# Designing a minibinder against ribosomal protein bS16

The target is bS16, a protein of the small subunit of the bacterial ribosome.

Target sequence: MAVTLRLARHGQKKRPFYRIVAADKSCRRDGRFLEIVGTYNPMVDPADVTLKEDRVKHWIDRGATTSELVRSLIRKKIPGYLESIEEKRRSKIQLLRKKRKERAASR

The site on the target spans strand residues such as L7, R9, Y18 and Y40, the loop from P42 to A47, and the helical surface running from just after S67 to K77. The binder is a 71-residue miniprotein with three helices.

Starting binder sequence: GPPPPGAGEEDEDAEQQAQDEYDFVFFALQYRLEKRLGKKQGEELAQQIMQSLSEEQMTKLIALMLEDIPQ

All structures and outcomes here are computed rather than measured, so real binding may differ. Mutations always refer to the binder. Each variant is made from the current lead, initially the starting design, and compared with it.

## 1. E21D/D68V

After E21D/D68V, the predicted affinity is about the same. In helix 1, aspartate 21 only grazes target L69, as the glutamate does. In helix 3, V68 rests more firmly against target P46, but binder E67 loses a backbone hydrogen bond to target K76. Gain and loss may cancel, and neither mutation is kept.

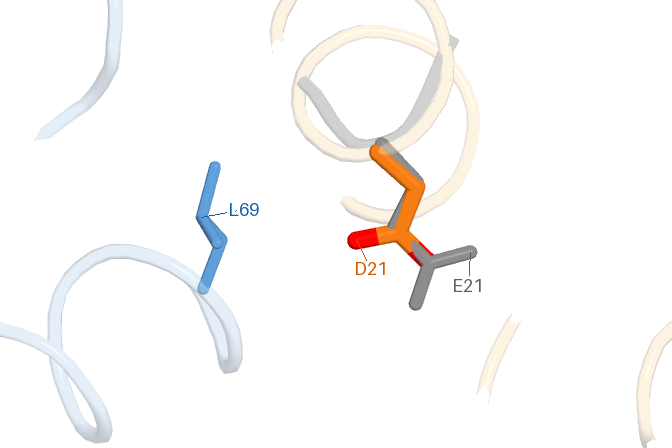
E21D beside target L69, with the old side chain gray, the new one orange and target residues blue. Dashes in these pictures mark polar contacts in a single prediction; the description keeps to bonds found in a majority of the models.

## 2. F24L/L66V

In silico, F24L/L66V should raise affinity. F24, in helix 1, touches target Y40 and L69. Leucine gives up a backbone hydrogen bond to Y40 but also reaches target L7, Y18 and P42, suggesting that its smaller, branched side chain fits this hydrophobic patch better. In helix 3, V66 retains contact with target S72 and L73, and lies against K76 in place of a backbone hydrogen bond. Binder E21 also gains a hydrogen bond to target S67. Both mutations are carried into the new lead.

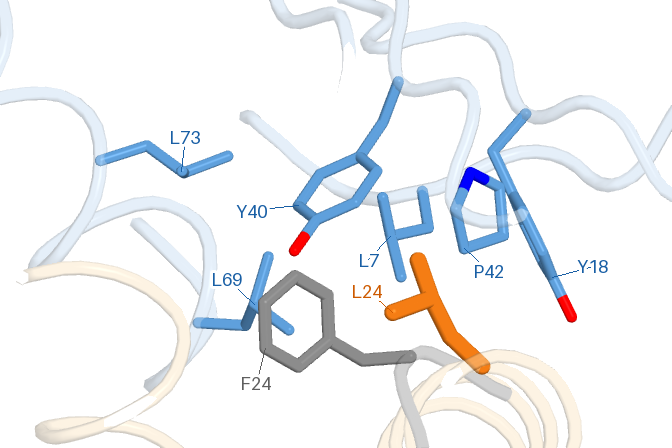
F24L among target L7, Y18, Y40, P42, L69 and L73.

## 3. L24F/Y31R

The L24F/Y31R mutant looks like a step backward in the prediction. Phenylalanine again touches only target Y40 and L69. Further along helix 1, Y31 lies against target M43 and V44 and hydrogen-bonds to the M43 backbone. Arginine instead bonds to the backbone of target P42 and V44, while binder R32 loses those same bonds. The two arginines may compete for one set of acceptors.

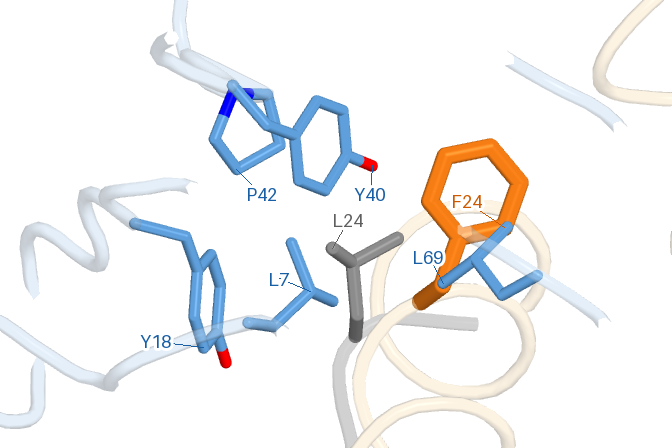
L24F with target L7, Y18, Y40, P42 and L69.

## 4. L24F/Y31W/Q71E

For L24F/Y31W/Q71E, the computed verdict is weaker binding. This time F24 keeps all of leucine's partners. W31 covers the target loop but lacks the hydrogen bond to M43, and binder R32 loses its links to target V44 and D45. At the binder's C-terminus, E71 gives up hydrogen bonds to the backbone of target K76 and K77. These polar losses may account for the decline.

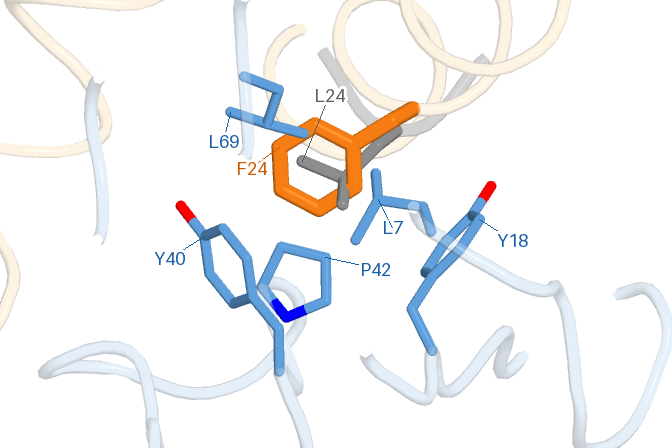
L24F against target L7, Y18, Y40, P42 and L69.

## 5. D20E/T59S

With D20E/T59S present, the binder's hold is expected to tighten. The longer E20, in helix 1, brushes target A8 and R9 as well as L7 and Y18. The clearer change is in helix 3, where S59 forms a hydrogen bond to target E68, which threonine only skims. Losing the methyl group may free the hydroxyl to face the carboxylate. Binder Q17 also gains a hydrogen bond to target T4, and this variant becomes the current lead.

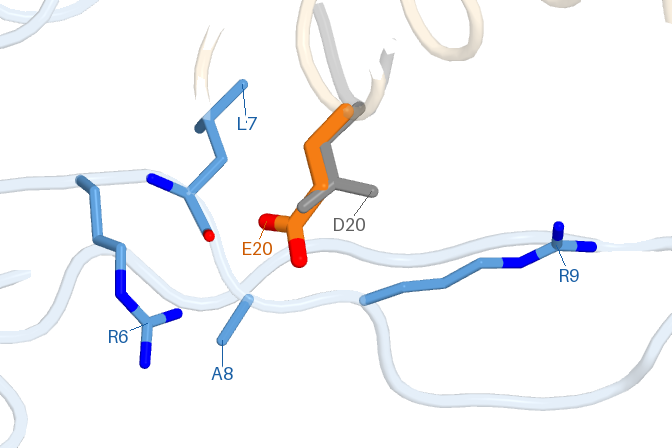
D20E near target R6, L7, A8 and R9.

## 6. E12D/E21M/A63H

After E12D/E21M/A63H, the predicted affinity is far lower, and the binder cannot be placed reliably. In the lead, E12 has no lasting partner and A63 only brushes target S72. E21, however, hydrogen-bonds to target S67 and the backbone of E68 and L69. Exposed amides at the start of a helix suit a carboxylate, which methionine cannot replace. This is a likely cause, though the bulkier H63 may contribute.

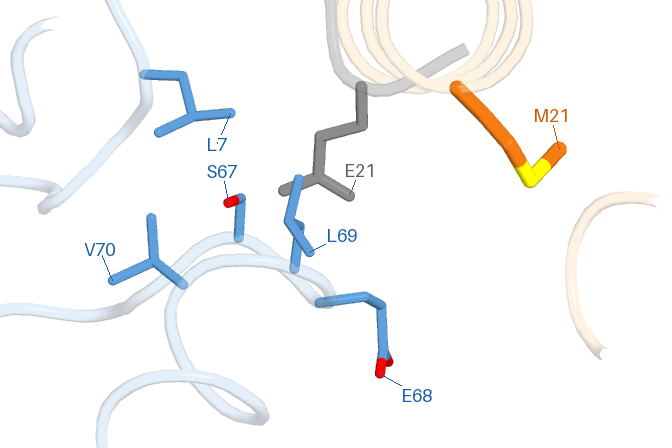
E21M beside target L7, S67, E68, L69 and V70.

## 7. E20L/R32Q

In silico, E20L/R32Q should lower affinity. L20 remains peripheral, so its hydrophobicity finds little use. R32, in helix 1, donates hydrogen bonds to the backbone of target P42 and V44 and forms a salt bridge with D45. The shorter, neutral glutamine loses all of these. Binder K35 takes over the salt bridge, apparently without making up the loss.

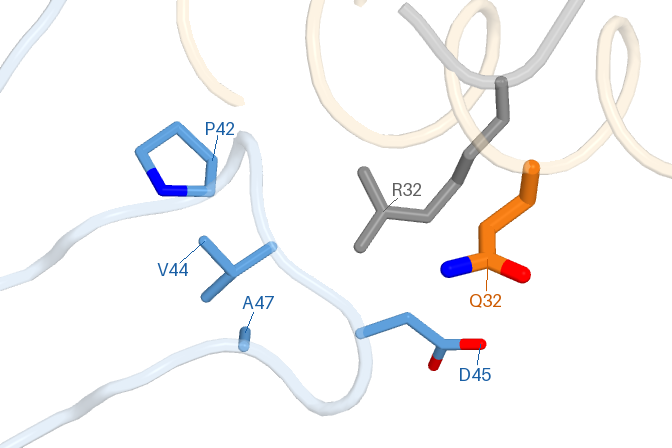
R32Q beside target P42, V44, D45 and A47.

## 8. R32L/V66I

The R32L/V66I mutant looks like a large step backward in the model. L32 has neither charge nor side-chain donors and makes no lasting target contact, although binder K35 again pairs with target D45. I66 touches target S72, L73 and K76, just as valine does. The loss of arginine is the visible defect, but crowding by the larger isoleucine is also possible.

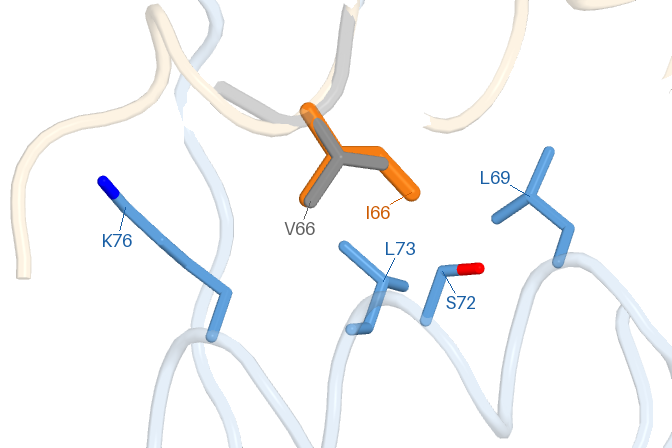
V66I against target L69, S72, L73 and K76.

## 9. D13Q/E21H/I69D

For D13Q/E21H/I69D, the prediction is much weaker binding, with no trustworthy placement of the binder. Q13 removes a negative charge beside target K25, and H21 removes the carboxylate at the start of the target helix. In the binder's tail, D69 puts a charge where isoleucine lies against target Y40 and V49. Any of these could be responsible.

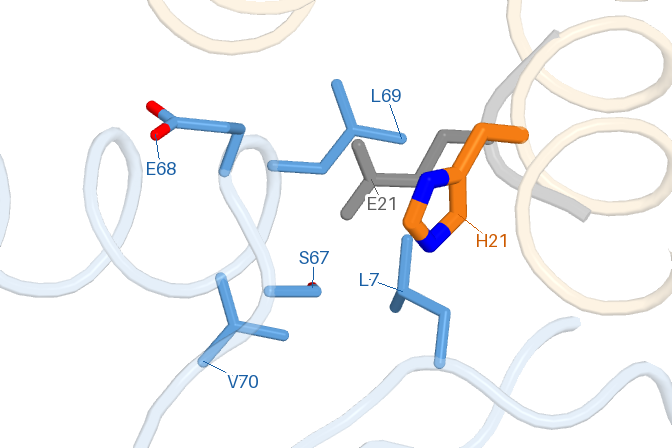
E21H near target L7, S67, E68, L69 and V70.

## 10. L24W/F27L

With L24W/F27L present, the modelled hold loosens greatly. W24 gains a hydrogen bond to target Y40 but loses contact with L7 and the backbone bond to Y18. One turn along helix 1, F27 rests on target R9 and P16, whereas leucine reaches only P16. Binder D13 and E21 also lose contacts, suggesting that the bulky indole shifts the helix.

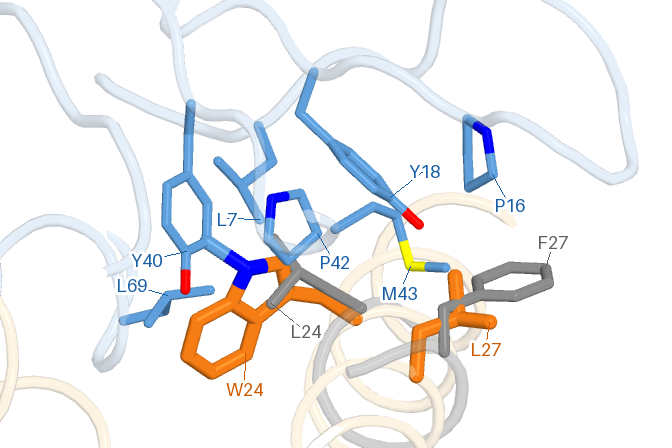
L24W and F27L with target L7, P16, Y18, Y40, P42, M43 and L69.

## 11. L24K/F27W

After L24K/F27W, the computed affinity is far lower, and no dependable binding arrangement emerges. Lysine brings a charge to the hydrophobic patch formed by target L7, Y18, Y40 and L69, where shedding water would be costly. Tryptophan may also be too large for the space beside target R9 and P16.

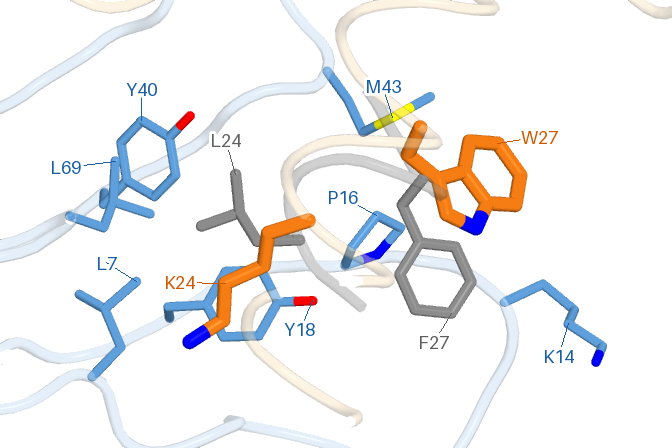
L24K and F27W with target L7, K14, P16, Y18, Y40, M43 and L69.

## 12. E20N/F27L/A28V

In silico, E20N/F27L/A28V should reduce affinity. N20 loses the glutamate's light contacts, and L27 again misses target R9. V28, in helix 1, presses more closely on target P42, but binder R32 loses its hydrogen bond to that residue, and L24 and Y31 each lose a contact. The added bulk may disturb its neighbours.

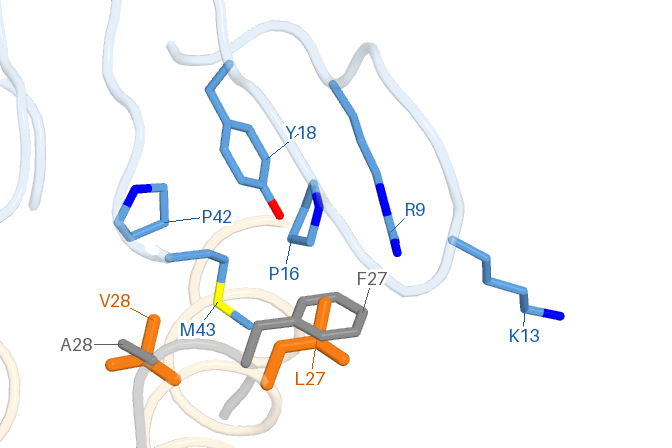
F27L and A28V near target R9, K13, P16, Y18, P42 and M43.

## 13. E12A/E21V/F27G

The E12A/E21V/F27G mutant looks much weaker in the prediction. Position 12 stays out of contact. V21 still touches target L69 but cannot reproduce the glutamate's hydrogen bonds. G27 abandons target R9 and P16, and glycine tends to destabilize helices. Helix 1 thus appears to lose two supports at once.

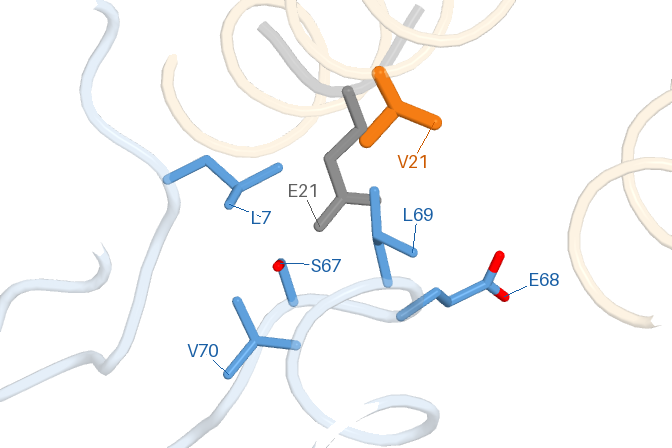
E21V beside target L7, S67, E68, L69 and V70.

## 14. Q17E/I69L

For Q17E/I69L, the computed verdict is no real difference. E17, in helix 1, preserves the hydrogen bond to target T4 and the contacts with R6 and S67. Leucine in the tail trades target Y40 for A47 while keeping V49 and the backbone bond to K76. Both positions seem to tolerate similarly shaped replacements, and the lead is unchanged.

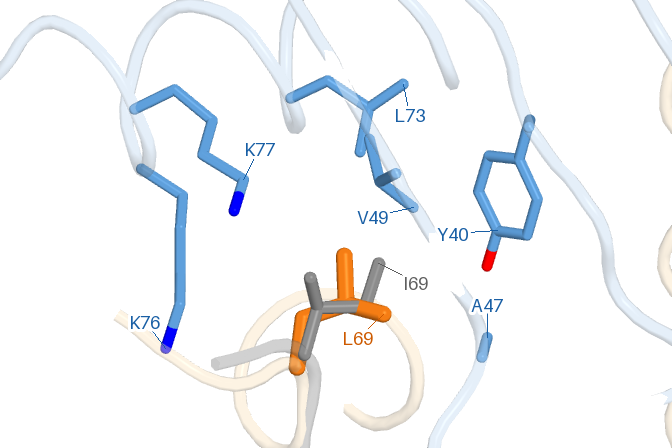
Binder I69L among target Y40, A47, V49, L73, K76 and K77.

## 15. D23S/L24F

With D23S/L24F present, the hold is expected to loosen. S23 gains a hydrogen bond to target Y18 but removes a negative charge near R9. F24 retains leucine's contacts, while binder E21 and Y31 lose interactions with target S67 and M43. The contacts explain this only partly, but every return to phenylalanine accompanies a decline, hinting at a poorer fit.

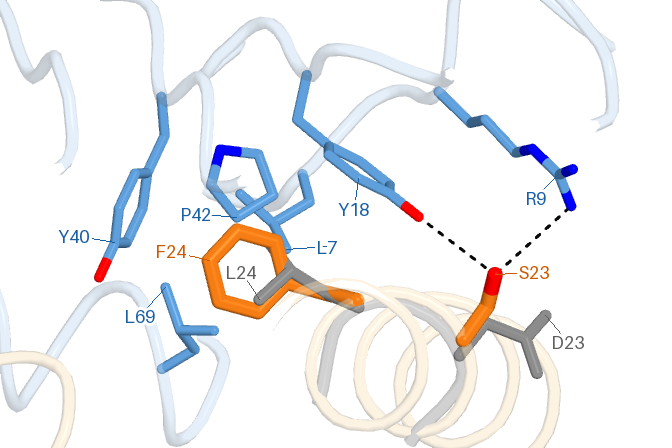
L24F and D23S with target L7, R9, Y18, Y40, P42 and L69.

## 16. E12Q/A63T

After E12Q/A63T, the predicted affinity is essentially unchanged. Neither new side chain contacts the target persistently, consistent with both positions lying at the margin of the interface. Binder E21 loses a hydrogen bond to the backbone of target E68 at no evident cost. Neither mutation is kept.

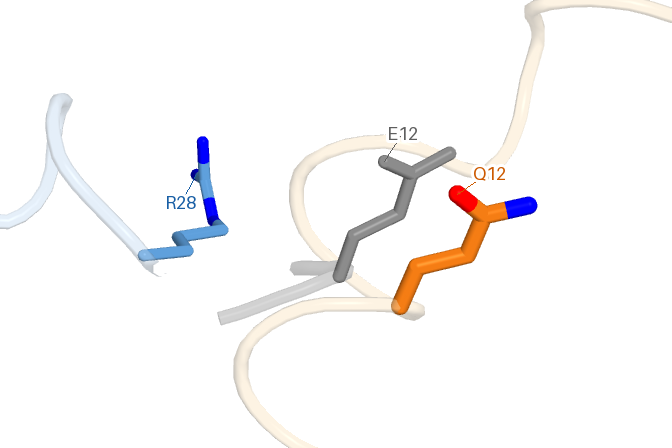
E12Q near target R28.

## 17. R32L/D68N

In silico, R32L/D68N should weaken binding. L32 merely brushes target D45, forfeiting arginine's salt bridge and hydrogen bonds, while N68 only skims target D45 and P46. The decline is smaller than with R32L/V66I, which suggests that the accompanying mutation matters too.

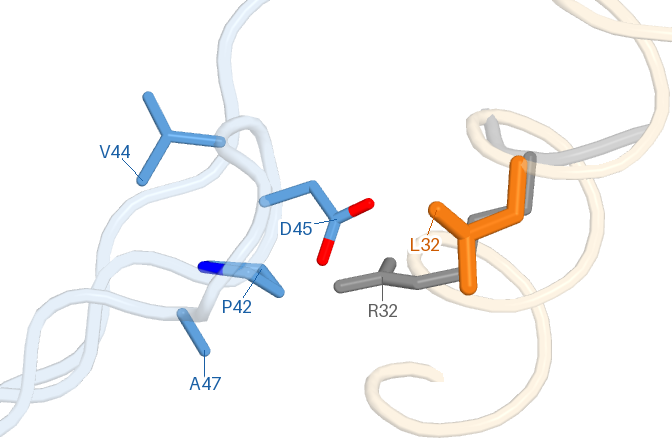
R32L beside target P42, V44, D45 and A47.

## 18. E20D/E21D/F27T

The E20D/E21D/F27T mutant looks like an improvement in the model. D20 restores the starting residue and stays peripheral. D21 keeps the hydrogen bonds to target S67, E68 and L69, and the shorter side chain no longer sits close to the like charge of E68. T27 replaces aromatic contact with hydrogen bonds to target R9 and Y18, and binder D23 now forms a salt bridge with R9 and hydrogen bonds with Y18.

A small hydroxyl side chain may allow this polar network, which leucine, tryptophan and glycine cannot join in the same way. No single mutation can be credited, however, and E21D brings no gain in variant 1. All three are kept.

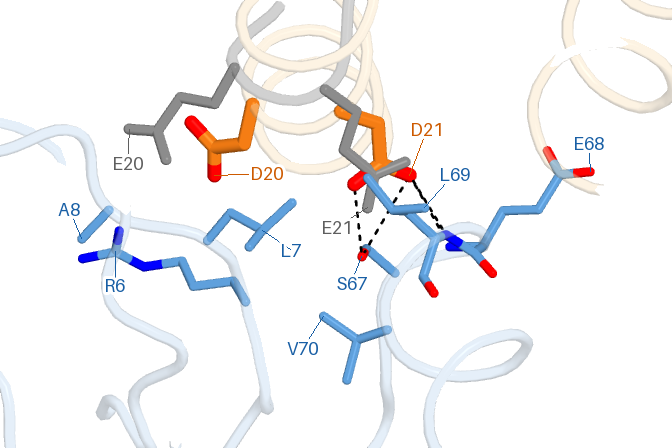
E21D and E20D with target R6, L7, A8, S67, E68, L69 and V70.

## The final design

Variant 18 is the best overall and is predicted to bind far better than the starting design, with a confidently modelled interface. Its net changes are E21D, F24L, F27T, T59S and L66V.

Final binder sequence: GPPPPGAGEEDEDAEQQAQDDYDLVFTALQYRLEKRLGKKQGEELAQQIMQSLSEEQMSKLIALMVEDIPQ

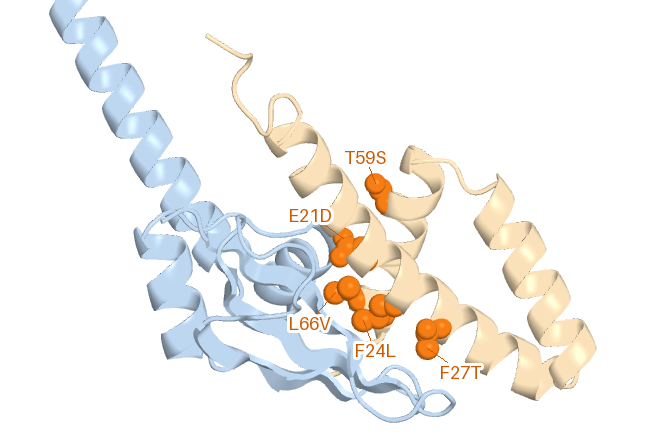
The final complex, with the target pale blue, the binder pale orange and side chains that differ from the start as orange spheres.

## What this target wants

The predictions favor a compact hydrophobic core surrounded by well-placed polar groups, although each preference is inferred from combined mutations. On helix 1, leucine at position 24 suits the patch of target L7, Y18, Y40 and L69. Position 21 favors a carboxylate for the start of the target helix, D23 and T27 engage target R9 and Y18, and Y31 and R32 hold the target loop around M43.

On helix 3, the favored residues are serine 59 beside target E68 and valine 66 against target S72, L73 and K76. Isoleucine or leucine at binder position 69 covers target V49, while the tail backbone bonds to target K76 and K77.

The predictions argue against an aromatic or charged side chain at 24, loss of the acid at 21, replacement of R32, and probably a charge at 69. Position 12 appears to offer little, and position 17 accepts either glutamine or glutamate.